Researcher: The target is a head decoration protein from Bacillales, with this sequence: MAESLIQTNSVTFDNLIAGHSEIVTDGITLKAGQAYLKGSVIGLTTATPKGSLVDSTKSDGTQTPYGILTEDVDATTADAPGVVYVRGEFNESKLIFGGTDTIATHKKSLRNAGIITRKTKKA

The starting antibody Fv, numbered sequentially along its heavy chain (HC) and light chain (LC), is: VH: EVQLVESGGGLVQPGGSLRLSCAASGFNFYGSIIHWVRQAPGKGLEWVAKISVISQKSYYADSVKGRFTISADTSKNTAYLQMNSLRAEDTAVYYCSRQSVDIGSPVPDYWGQGTLVTVSS VL: DIQMTQSPSSLSASVGDRVTITCRASQDISDELAWYQQKPGKAPKLLIYSADTLQSGVPSRFSGSRSGTDFTLTISSLQPEDFATYYCQQNYDLTAWTFGQGTKVEIK

Here is the predicted structure of the unmutated complex.
């Protein structure tokens, strides 16, 4: 994954000076059968909550964003633990969505969840 | 656009070896799971192997375990199937297919054209 | 291994007909079933995954359903381009995927 979020994550004792960081994380279980990359927008199933790539065509709860995956996770043959950002500010061009979804599909729901997305523009 | 191009098939004697290649383009190869699936002439589909490219972990059907090795080279965006100790029952068209992180499908959503392997004396 | 039994093995139908293909799993597989279309000399094409989710770009005349361990692919109005062999595939056992034996659909 590229660097826009990493810039905020490299802060050390200067976190006190950058006390405007609103990054919050949560632990989740990622559903077996797939691999997941950093920046994936994850929805959770409603019943026993398991994460998979958000897909607006679903009805099991994974149609709605829960968070953004913080690192790559291999769940190819078994459920695997993952950590998602549930609050913060993120570069839209680094987000990964399921099916044919785009940032336009999920921007409002991400905002409602406390996840702000921003475009990167050339000068 | 997504492309998977298999190569390396041909005629080989029993006990011989072949290496199949699956050259990928148009998608994030690093984030993918790559599968090999084969189809014997006039028969149905049989899953052979898969590799998770991010972890380089590989998995095999019992029928090929110990004889076949799947691998992935991210610098070339290419997956391979090394087939050793070939038997007549390995005769098939071999397809590579991808399961992409960009789609979220739990099964392969794109397949190559296939390459024919014939194992015959 | 989980056995997938398709029926019928072949059928003939006319353009416009409703076509139904059934696949039965030898055990519970939840909704972990996909349907593929394969035309002669071509690679399989994904139609449906998770029992009833239509793959992007697949015509809406294709649909899938599940009742217990019985799964159904339906073509609501058969078109000339639907001449093909159809396979179901379970992805419940992540270390041993299995396919049904196929159903050949012939257009009269």
């Amino acid at each position: 994954m590229a660097e826009s979020l990493i810039q905020t994550n490299s802060v050390t004792f200067d976190n006190l000076i950058a006390g405007h960081s609103e990054i919050v994380t949560d632990g989740i279980t990622l559903k077996a059968g797939q691999a997941y990359l950093k920046g994936s927008v994850i929805g959770l199933t409603t019943a026993t909550p398991k994460g998979s790539l958000v897909d607006s065509t679903k009805s099991d709860g994974t149609q709605t964003p829960y968070g953004i995956l913080t690192e790559d996770v291999d769940a190819t043959t078994a459920d695997a633990p993952g950590v998602v950002y549930v609050r913060g500010e993120f570069n839209e061009s680094k987000l990964i969505f399921g099916g044919t979804d785009t940032i336009a599909t999920h921007k409002k729901s991400l905002r409602n969840a406390g996840i702000i997305t921003r475009k990167t523009k050339k000068a | 656009e997504v492309q998977l191009v298999e190569s390396g098939g041909g005629l080989v004697q029993p006990g011989g070896s072949l290496r199949l290649s699956c050259a990928a383009s148009g998608f994030n190869f690093y984030g993918s799971i790559i599968h090999w699936v084969r189809q014997a002439p006039g028969k149905g589909l049989e899953w052979v192997a898969k590799i998770s490219v991010i972890s380089q972990k590989s998995y095999y059907a019992d029928s090929v375990k110990g004889r076949f090795t799947i691998s992935a080279d991210t610098s070339k965006n290419t997956a391979y199937l090394q087939m050793n100790s070939l038997r007549a029952e390995d005769t098939a068209v071999y397809y590579c297919s991808r399961q992409s992180v960009d789609i979220g499908s739990p099964v392969p959503d794109y397949w190559g054209q296939g390459t024919l392997v014939t194992v015959s004396s | 291994d989980i056995q997938m039994t398709q029926s019928p093995s072949s059928l003939s139908a006319s353009v416009g007909d409703r076509v139904t293909i059934t696949c039965r799993a030898s055990q519970d597989i939840s909704d972990e079933l996909a349907w593929y279309q394969q035309k002669p000399g071509k690679a399989p094409k994904l139609l449906i995954y998770s029992a009833d989710t239509l793959q992007s770009g697949v015509p809406s005349r294709f649909s899938g359903s599940r009742s217990g361990t019985d799964f159904t692919l339906t073509i609501s109005s058969l078109q000339p381009e639907d001449f093909a062999t159809y396979y179901c595939q379970q992805n419940y056992d992540l270390t041993a995927w299995t396919f049904g034996q196929g159903t050949k659909v012939e257009i009269k």

Modeller: Every structure and binding outcome here is predicted, not measured.

Researcher: In the first round, how would HC S55N + HC Y59T + HC D102Y change engagement with the target?

Modeller: It greatly weakens predicted engagement. Beforehand, HC Ser55 hydrogen-bonds to target Asp74, HC Tyr59 rests against target Thr77, and HC Asp102 skims target Leu53 and the Ile96 to Gly99 loop. The variant cannot be placed reliably, so the contacts don't reveal which mutation does the damage.

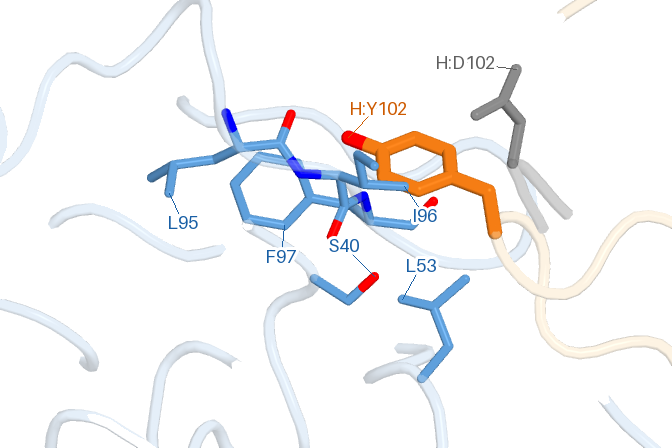
HC D102Y, overlaid on the earlier pose, is shown with target Ser40, Leu53, Leu95, Ile96 and Phe97, the old side chain in gray, the new in orange and the target in blue. In every panel, a dashed line is a polar contact in that particular model; the description keeps to bonds found in a majority of the models.

Researcher: Is HC Q99S a stronger or weaker binder than the starting design?

Modeller: Weaker, by prediction. HC Gln99, in CDR-H3, hydrogen-bonds to the backbone of target Gly33, and serine is probably too short to reach it. HC Val101 also loses target Leu37, while the backbone bond to target Gly99 passes from HC Ile103 to HC Asp102. The starting design stays.

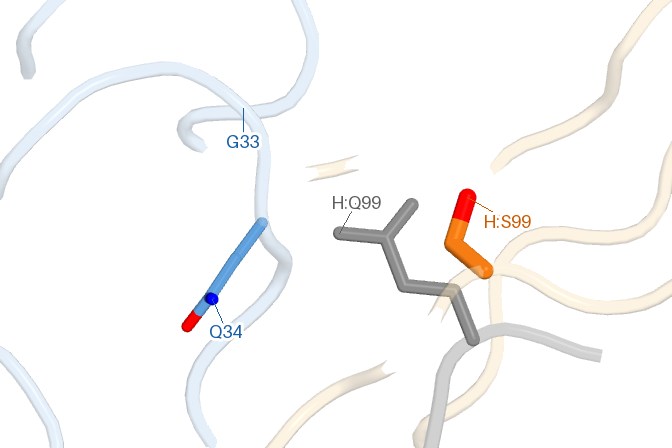
HC Q99S is shown with target Gly33 and Gln34.

Researcher: Which better describes HC P108L, a stronger binder than the start or a weaker one?

Modeller: A stronger one in the predictions, and it becomes the best design so far. Neither residue holds a contact with the target, so replacing the rigid proline may act by letting CDR-H3 settle differently. HC Pro106 now meets target Gly33, and HC Asp102 takes over the backbone bond to target Gly99 from HC Ile103. HC Val101 loses target Leu37, and HC Gly104 its bond to target Gln34.

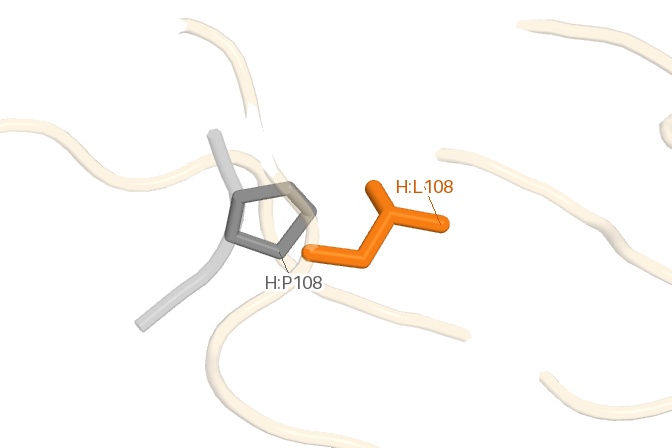
HC P108L is shown, with no target residue near enough to draw.

Researcher: How would adding HC S105D change engagement?

Modeller: Predicted engagement is about unchanged, so it isn't kept. HC Ser105 only grazes target Gln34, whereas the aspartate bonds to it through its backbone, as does HC Gly104. HC Asp102 also settles against target Gly99. These extra contacts bring no clear benefit.

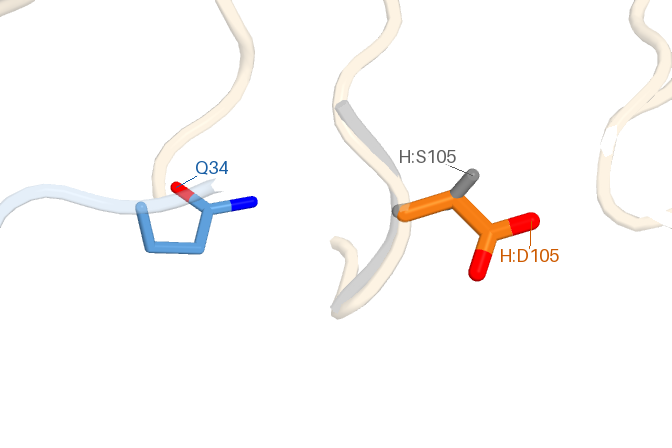
HC S105D is shown with target Gln34.

Researcher: Is HC I33V + HC V101Q + HC S105D stronger or weaker than the best design so far?

Modeller: Neither; it is predicted to be about on par and is set aside. In CDR-H1, HC Ile33 lies against target Gln34, Ala35 and Thr76, while the smaller valine keeps only Thr76. HC Gln101, like the valine it replaces, hardly meets the target. The backbones of HC Gly104 and Asp105 gain bonds to target Gln34, possibly offsetting the lost packing.

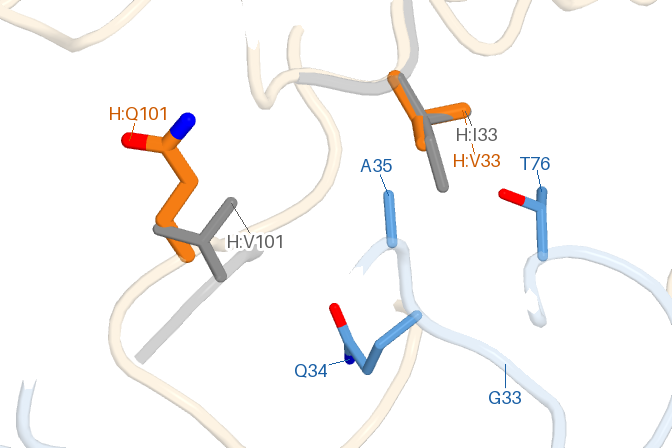
HC I33V + HC V101Q is shown with target Gly33, Gln34, Ala35 and Thr76.

Researcher: Which describes HC D102Y + HC G104S + LC N91Y, a stronger binder or a weaker one?

Modeller: A stronger predicted binder, so all three carry forward. HC Tyr102 keeps the backbone bond to target Gly99. Where glycine only brushed target Gln34, HC Ser104 bonds to it through its backbone and also hydrogen-bonds to target Lys58, a suitable partner for a small polar residue. HC Ser105 gains a backbone bond to target Gln34 too. LC position 91 has no lasting contact before or after. The new bonds may explain the gain, but no mutation is isolated.

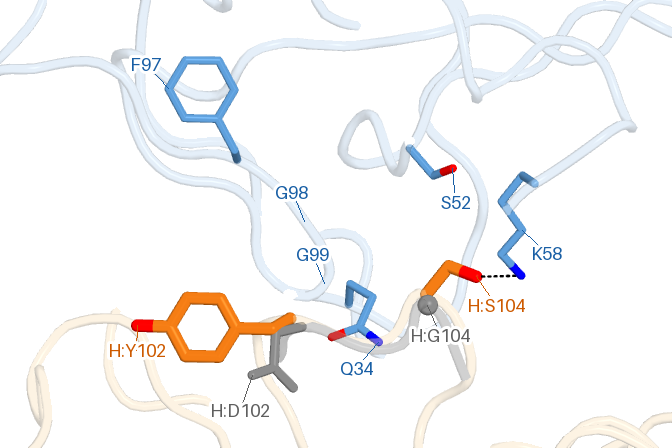
HC D102Y + HC G104S is shown with target Gln34, Ser52, Lys58, Phe97, Gly98 and Gly99.

Researcher: What would HC Q99S + LC E32Q + LC L94R do to engagement?

Modeller: It sharply weakens modelled engagement and is dropped. In the best design so far, HC Gln99 bonds to target Gly33, LC Glu32 grazes target Lys31, and LC Leu94 in CDR-L3 nestles against target Ala32, Gly33 and Thr77. No dependable pose emerges for the variant. HC Q99S already hurt alone, and a long, charged arginine may fit poorly in the leucine's place.

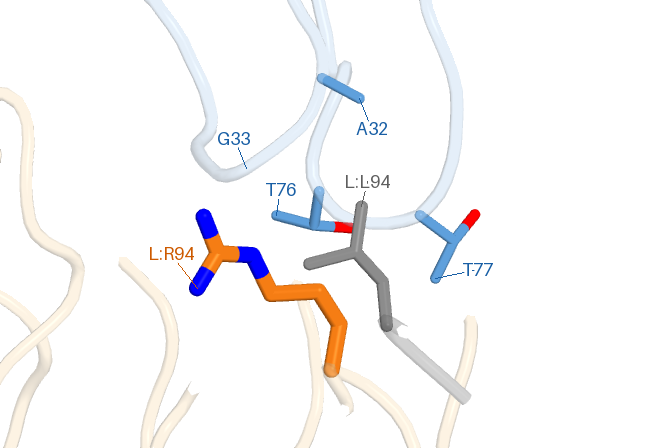
LC L94R is shown with target Ala32, Gly33, Thr76 and Thr77.

Researcher: Is HC S52Q + HC Q99Y + LC L94Y stronger or weaker than the best design so far?

Modeller: Far weaker, as predicted binding goes, and it isn't kept. It replaces HC Ser52 of CDR-H2, which hydrogen-bonds to target Asp74 and Thr76, along with two residues that engage target Gly33. All three replacements are larger, so crowding is plausible, but the variant's placement is too uncertain to tell.

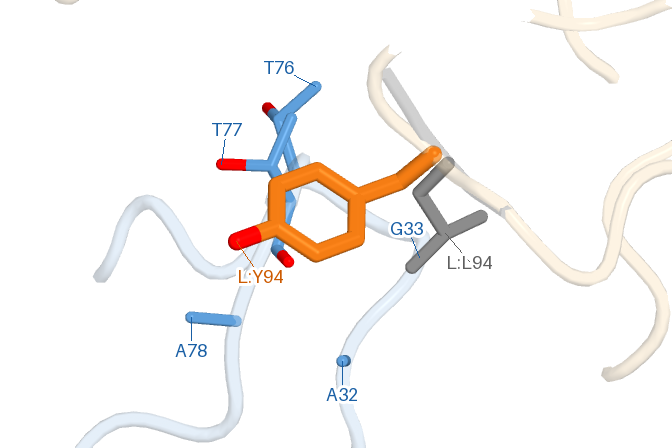
LC L94Y, overlaid on the earlier pose, is shown with target Ala32, Gly33, Thr76, Thr77 and Ala78.

Researcher: Is HC Y30H better described as a stronger binder or a weaker one?

Modeller: A weaker one by prediction, so tyrosine stays. HC Tyr30, in CDR-H1, both leans on target Leu37 and hydrogen-bonds to target Asp72. Histidine keeps the bond but loses the leucine, which suggests that the larger, more hydrophobic ring matters.

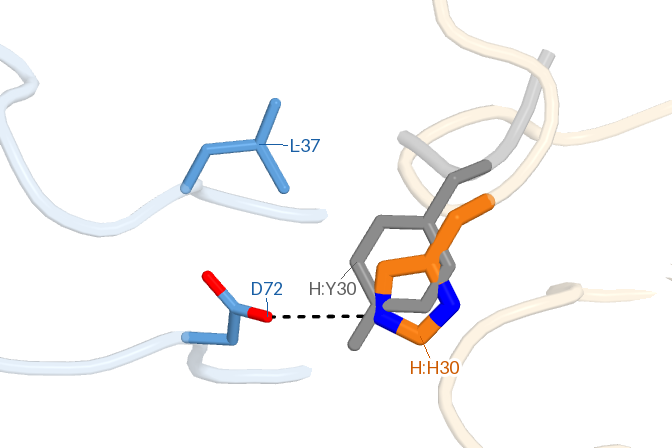
HC Y30H is shown with target Leu37 and Asp72.

Researcher: How would HC I103Q change engagement?

Modeller: It leaves computed engagement about the same, and isoleucine stays. Both residues bond to target Gln34 through the backbone, which probably explains why this CDR-H3 position accepts either a hydrophobic or a polar side chain.

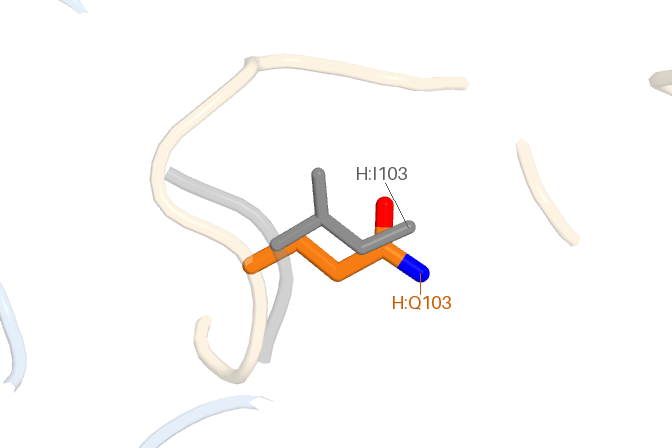
HC I103Q is shown, with no target residue close enough to include.

Researcher: Does HC S55G + HC S105G + LC E32D bind more strongly or more weakly?

Modeller: More weakly in the predictions, so it is discarded. Without the hydroxyl of HC Ser55, glycine loses the hydrogen bond and most of the contact with target Asp74. HC Gly105 retains its backbone bond to target Gln34, but HC Ser104 loses its own. The shorter LC Asp32 gives up a faint contact with target Lys31. The serine-to-aspartate bond is a likely loss to matter, though it isn't tested alone.

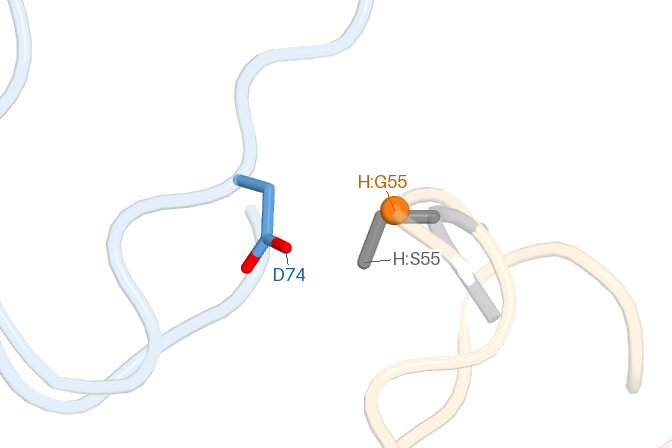
HC S55G is shown with target Asp74.

Researcher: Which fits HC V101Q + HC S105D + LC W97Y, stronger or weaker than the best design so far?

Modeller: Stronger, by prediction, and all three are kept. HC Gln101 still only skims target Leu53, HC Asp105 preserves the backbone bond to target Gln34, and LC position 97 has no stable contact as either residue. HC Ser100 gains a backbone bond to target Gln34 as HC Ser104 loses one. The contacts don't readily explain the gain. Both HC mutations appeared in a neutral round, but on another background and with HC I33V, so LC W97Y cannot take sole credit.

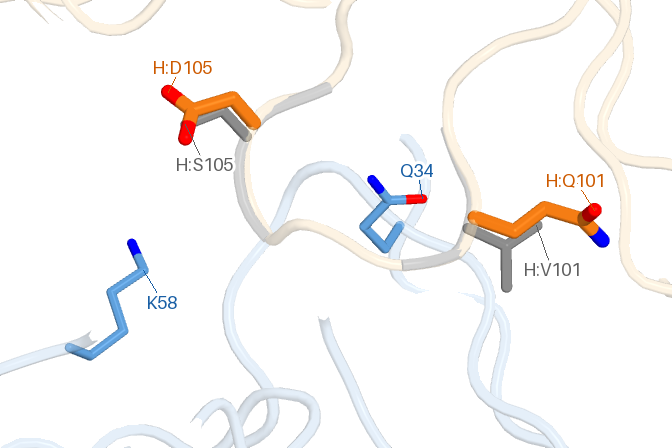
HC S105D + HC V101Q is shown with target Gln34 and Lys58.

Researcher: How would HC Y59A + HC S100E + LC L94R affect engagement?

Modeller: It greatly weakens predicted engagement and is left behind. HC Ala59 scarcely reaches target Thr77, and HC Glu100 loses the bond to target Gln34. LC Arg94 keeps target Ala32 and Gly33 but trades Thr77 for Lys31, where the positive charges probably repel. The binder shifts: HC Gln101 picks up target Gln34 and Ala35, but HC Tyr30 loses target Leu37 and Asp72, and HC Ile33 loses target Thr76.

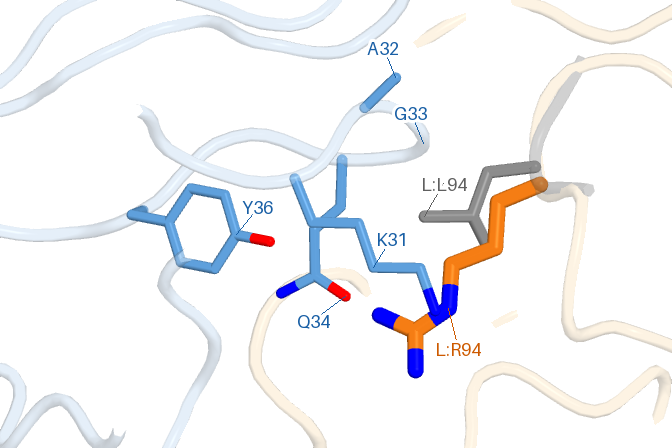
LC L94R is shown with target Lys31, Ala32, Gly33, Gln34 and Tyr36, the old binder overlaid on the new pose.

Researcher: Is HC D105G + LC L94Y + LC T95P a stronger or weaker binder?

Modeller: Much weaker by prediction, so nothing carries forward. Beforehand, HC Asp105 bonds to target Gln34, and LC Leu94 and Thr95 both sit against target Thr77. There is no trustworthy pose from which to read new contacts. A bulky tyrosine beside a backbone-restricting proline might distort CDR-L3.

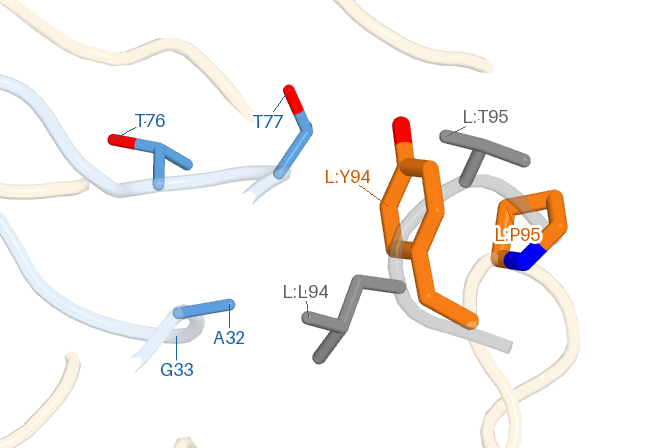
LC L94Y + LC T95P is shown with target Ala32, Gly33, Thr76 and Thr77.

Researcher: Which better describes HC Y59L, stronger or weaker?

Modeller: A weaker predicted binder, so tyrosine remains. Leucine still touches target Thr77, but LC Thr95 no longer does. The broad aromatic ring in CDR-H2 may help both chains close around that threonine.

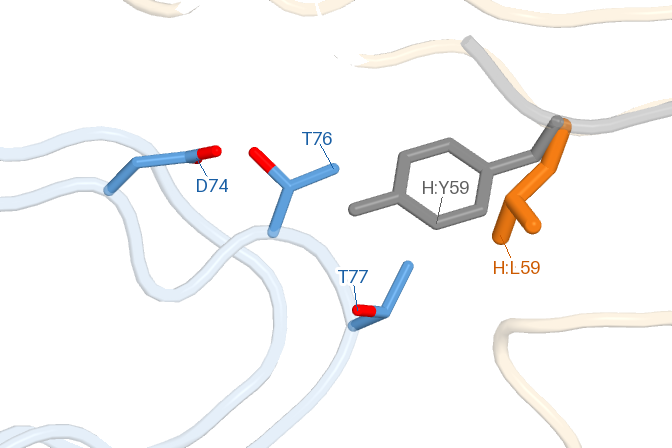
HC Y59L is shown with target Asp74, Thr76 and Thr77.

Researcher: How would HC N28T + HC S104G + LC Y91G change engagement?

Modeller: It weakens modelled engagement and isn't adopted. HC position 28 stays at the fringe of target Leu37, and LC position 91 still holds no contact. HC Gly104 exchanges serine's bond to target Lys58 for a backbone bond to target Gln34. HC Gln99 loses a bond to that glutamine, and HC Ile54 slides from target Ala35 and Asp74 to Leu37 and Asp72. Losing the lysine may contribute, but so may indirect effects.

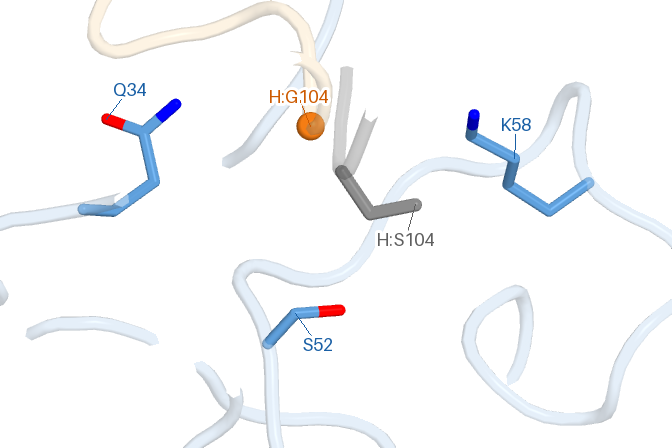
HC S104G is shown with target Gln34, Ser52 and Lys58.

Researcher: Is HC K50R + HC Y59R + LC T95W stronger or weaker than the best design so far?

Modeller: Weaker in the predictions, and it isn't kept. HC Arg50 retains lysine's contact with target Thr76 and adds a hydrogen bond to target Thr77, which LC Trp95 also still touches. However, HC Arg59 loses most of tyrosine's contact there, and HC Ser52 no longer presses on target Thr76. The lost packing may outweigh the new bond.

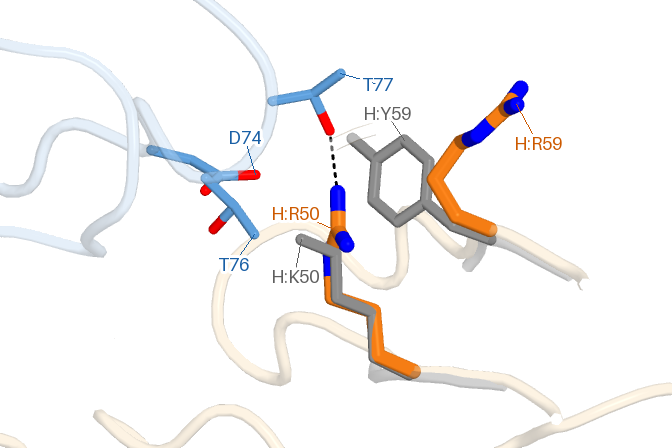
HC K50R + HC Y59R is shown with target Asp74, Thr76 and Thr77.

Researcher: Which design is best overall?

Modeller: The one from round twelve, predicted to bind far better than the start. It carries HC V101Q + HC D102Y + HC G104S + HC S105D + HC P108L + LC N91Y + LC W97Y, and its interface is modelled with confidence.

Its sequence is: VH: EVQLVESGGGLVQPGGSLRLSCAASGFNFYGSIIHWVRQAPGKGLEWVAKISVISQKSYYADSVKGRFTISADTSKNTAYLQMNSLRAEDTAVYYCSRQSQYISDPVLDYWGQGTLVTVSS VL: DIQMTQSPSSLSASVGDRVTITCRASQDISDELAWYQQKPGKAPKLLIYSADTLQSGVPSRFSGSRSGTDFTLTISSLQPEDFATYYCQQYYDLTAYTFGQGTKVEIK

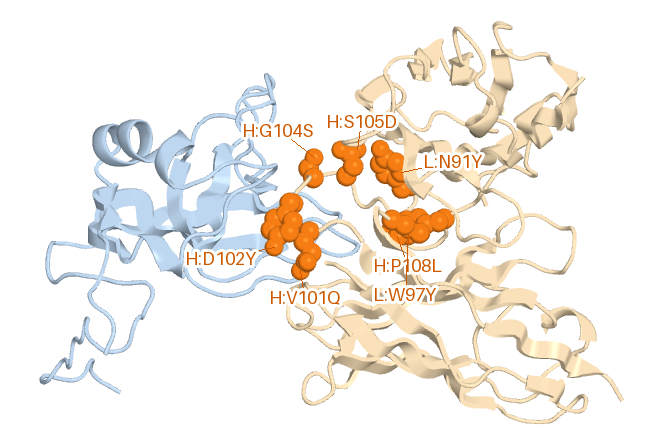
The final complex is shown with the target in pale blue, the binder in pale orange and the side chains that differ from the start as orange spheres.

Researcher: What does this target want from a binder?

Modeller: The predictions favor a close fit to two target loops, Ala32 to Leu37 and Asp72 to Thr77. Small hydroxyl side chains at HC 52 and 55 bond to target Asp74, while HC Ile33, Lys50 and Ile54 and LC Leu94 and Thr95 supply packing. Single mutations give the clearest support for tyrosine at HC 30 and 59, and for glutamine at HC 99 to reach target Gly33.

Much of the remaining CDR-H3 contact runs through its backbone to target Gln34 and Gly99, so loop shape appears important. Leucine is favored over proline at HC 108, and HC 103 tolerates glutamine. HC Ser104, which reaches target Lys58, is favored only as part of a combination, as are HC Gln101, Tyr102 and Asp105 and LC Tyr91 and Tyr97.

The predictions argue against shortening HC Gln99 or replacing HC Tyr30 or Tyr59. They also disfavor replacing HC Ser52 or Ser55 and putting arginine or tyrosine at LC 94, although those changes only appear alongside others.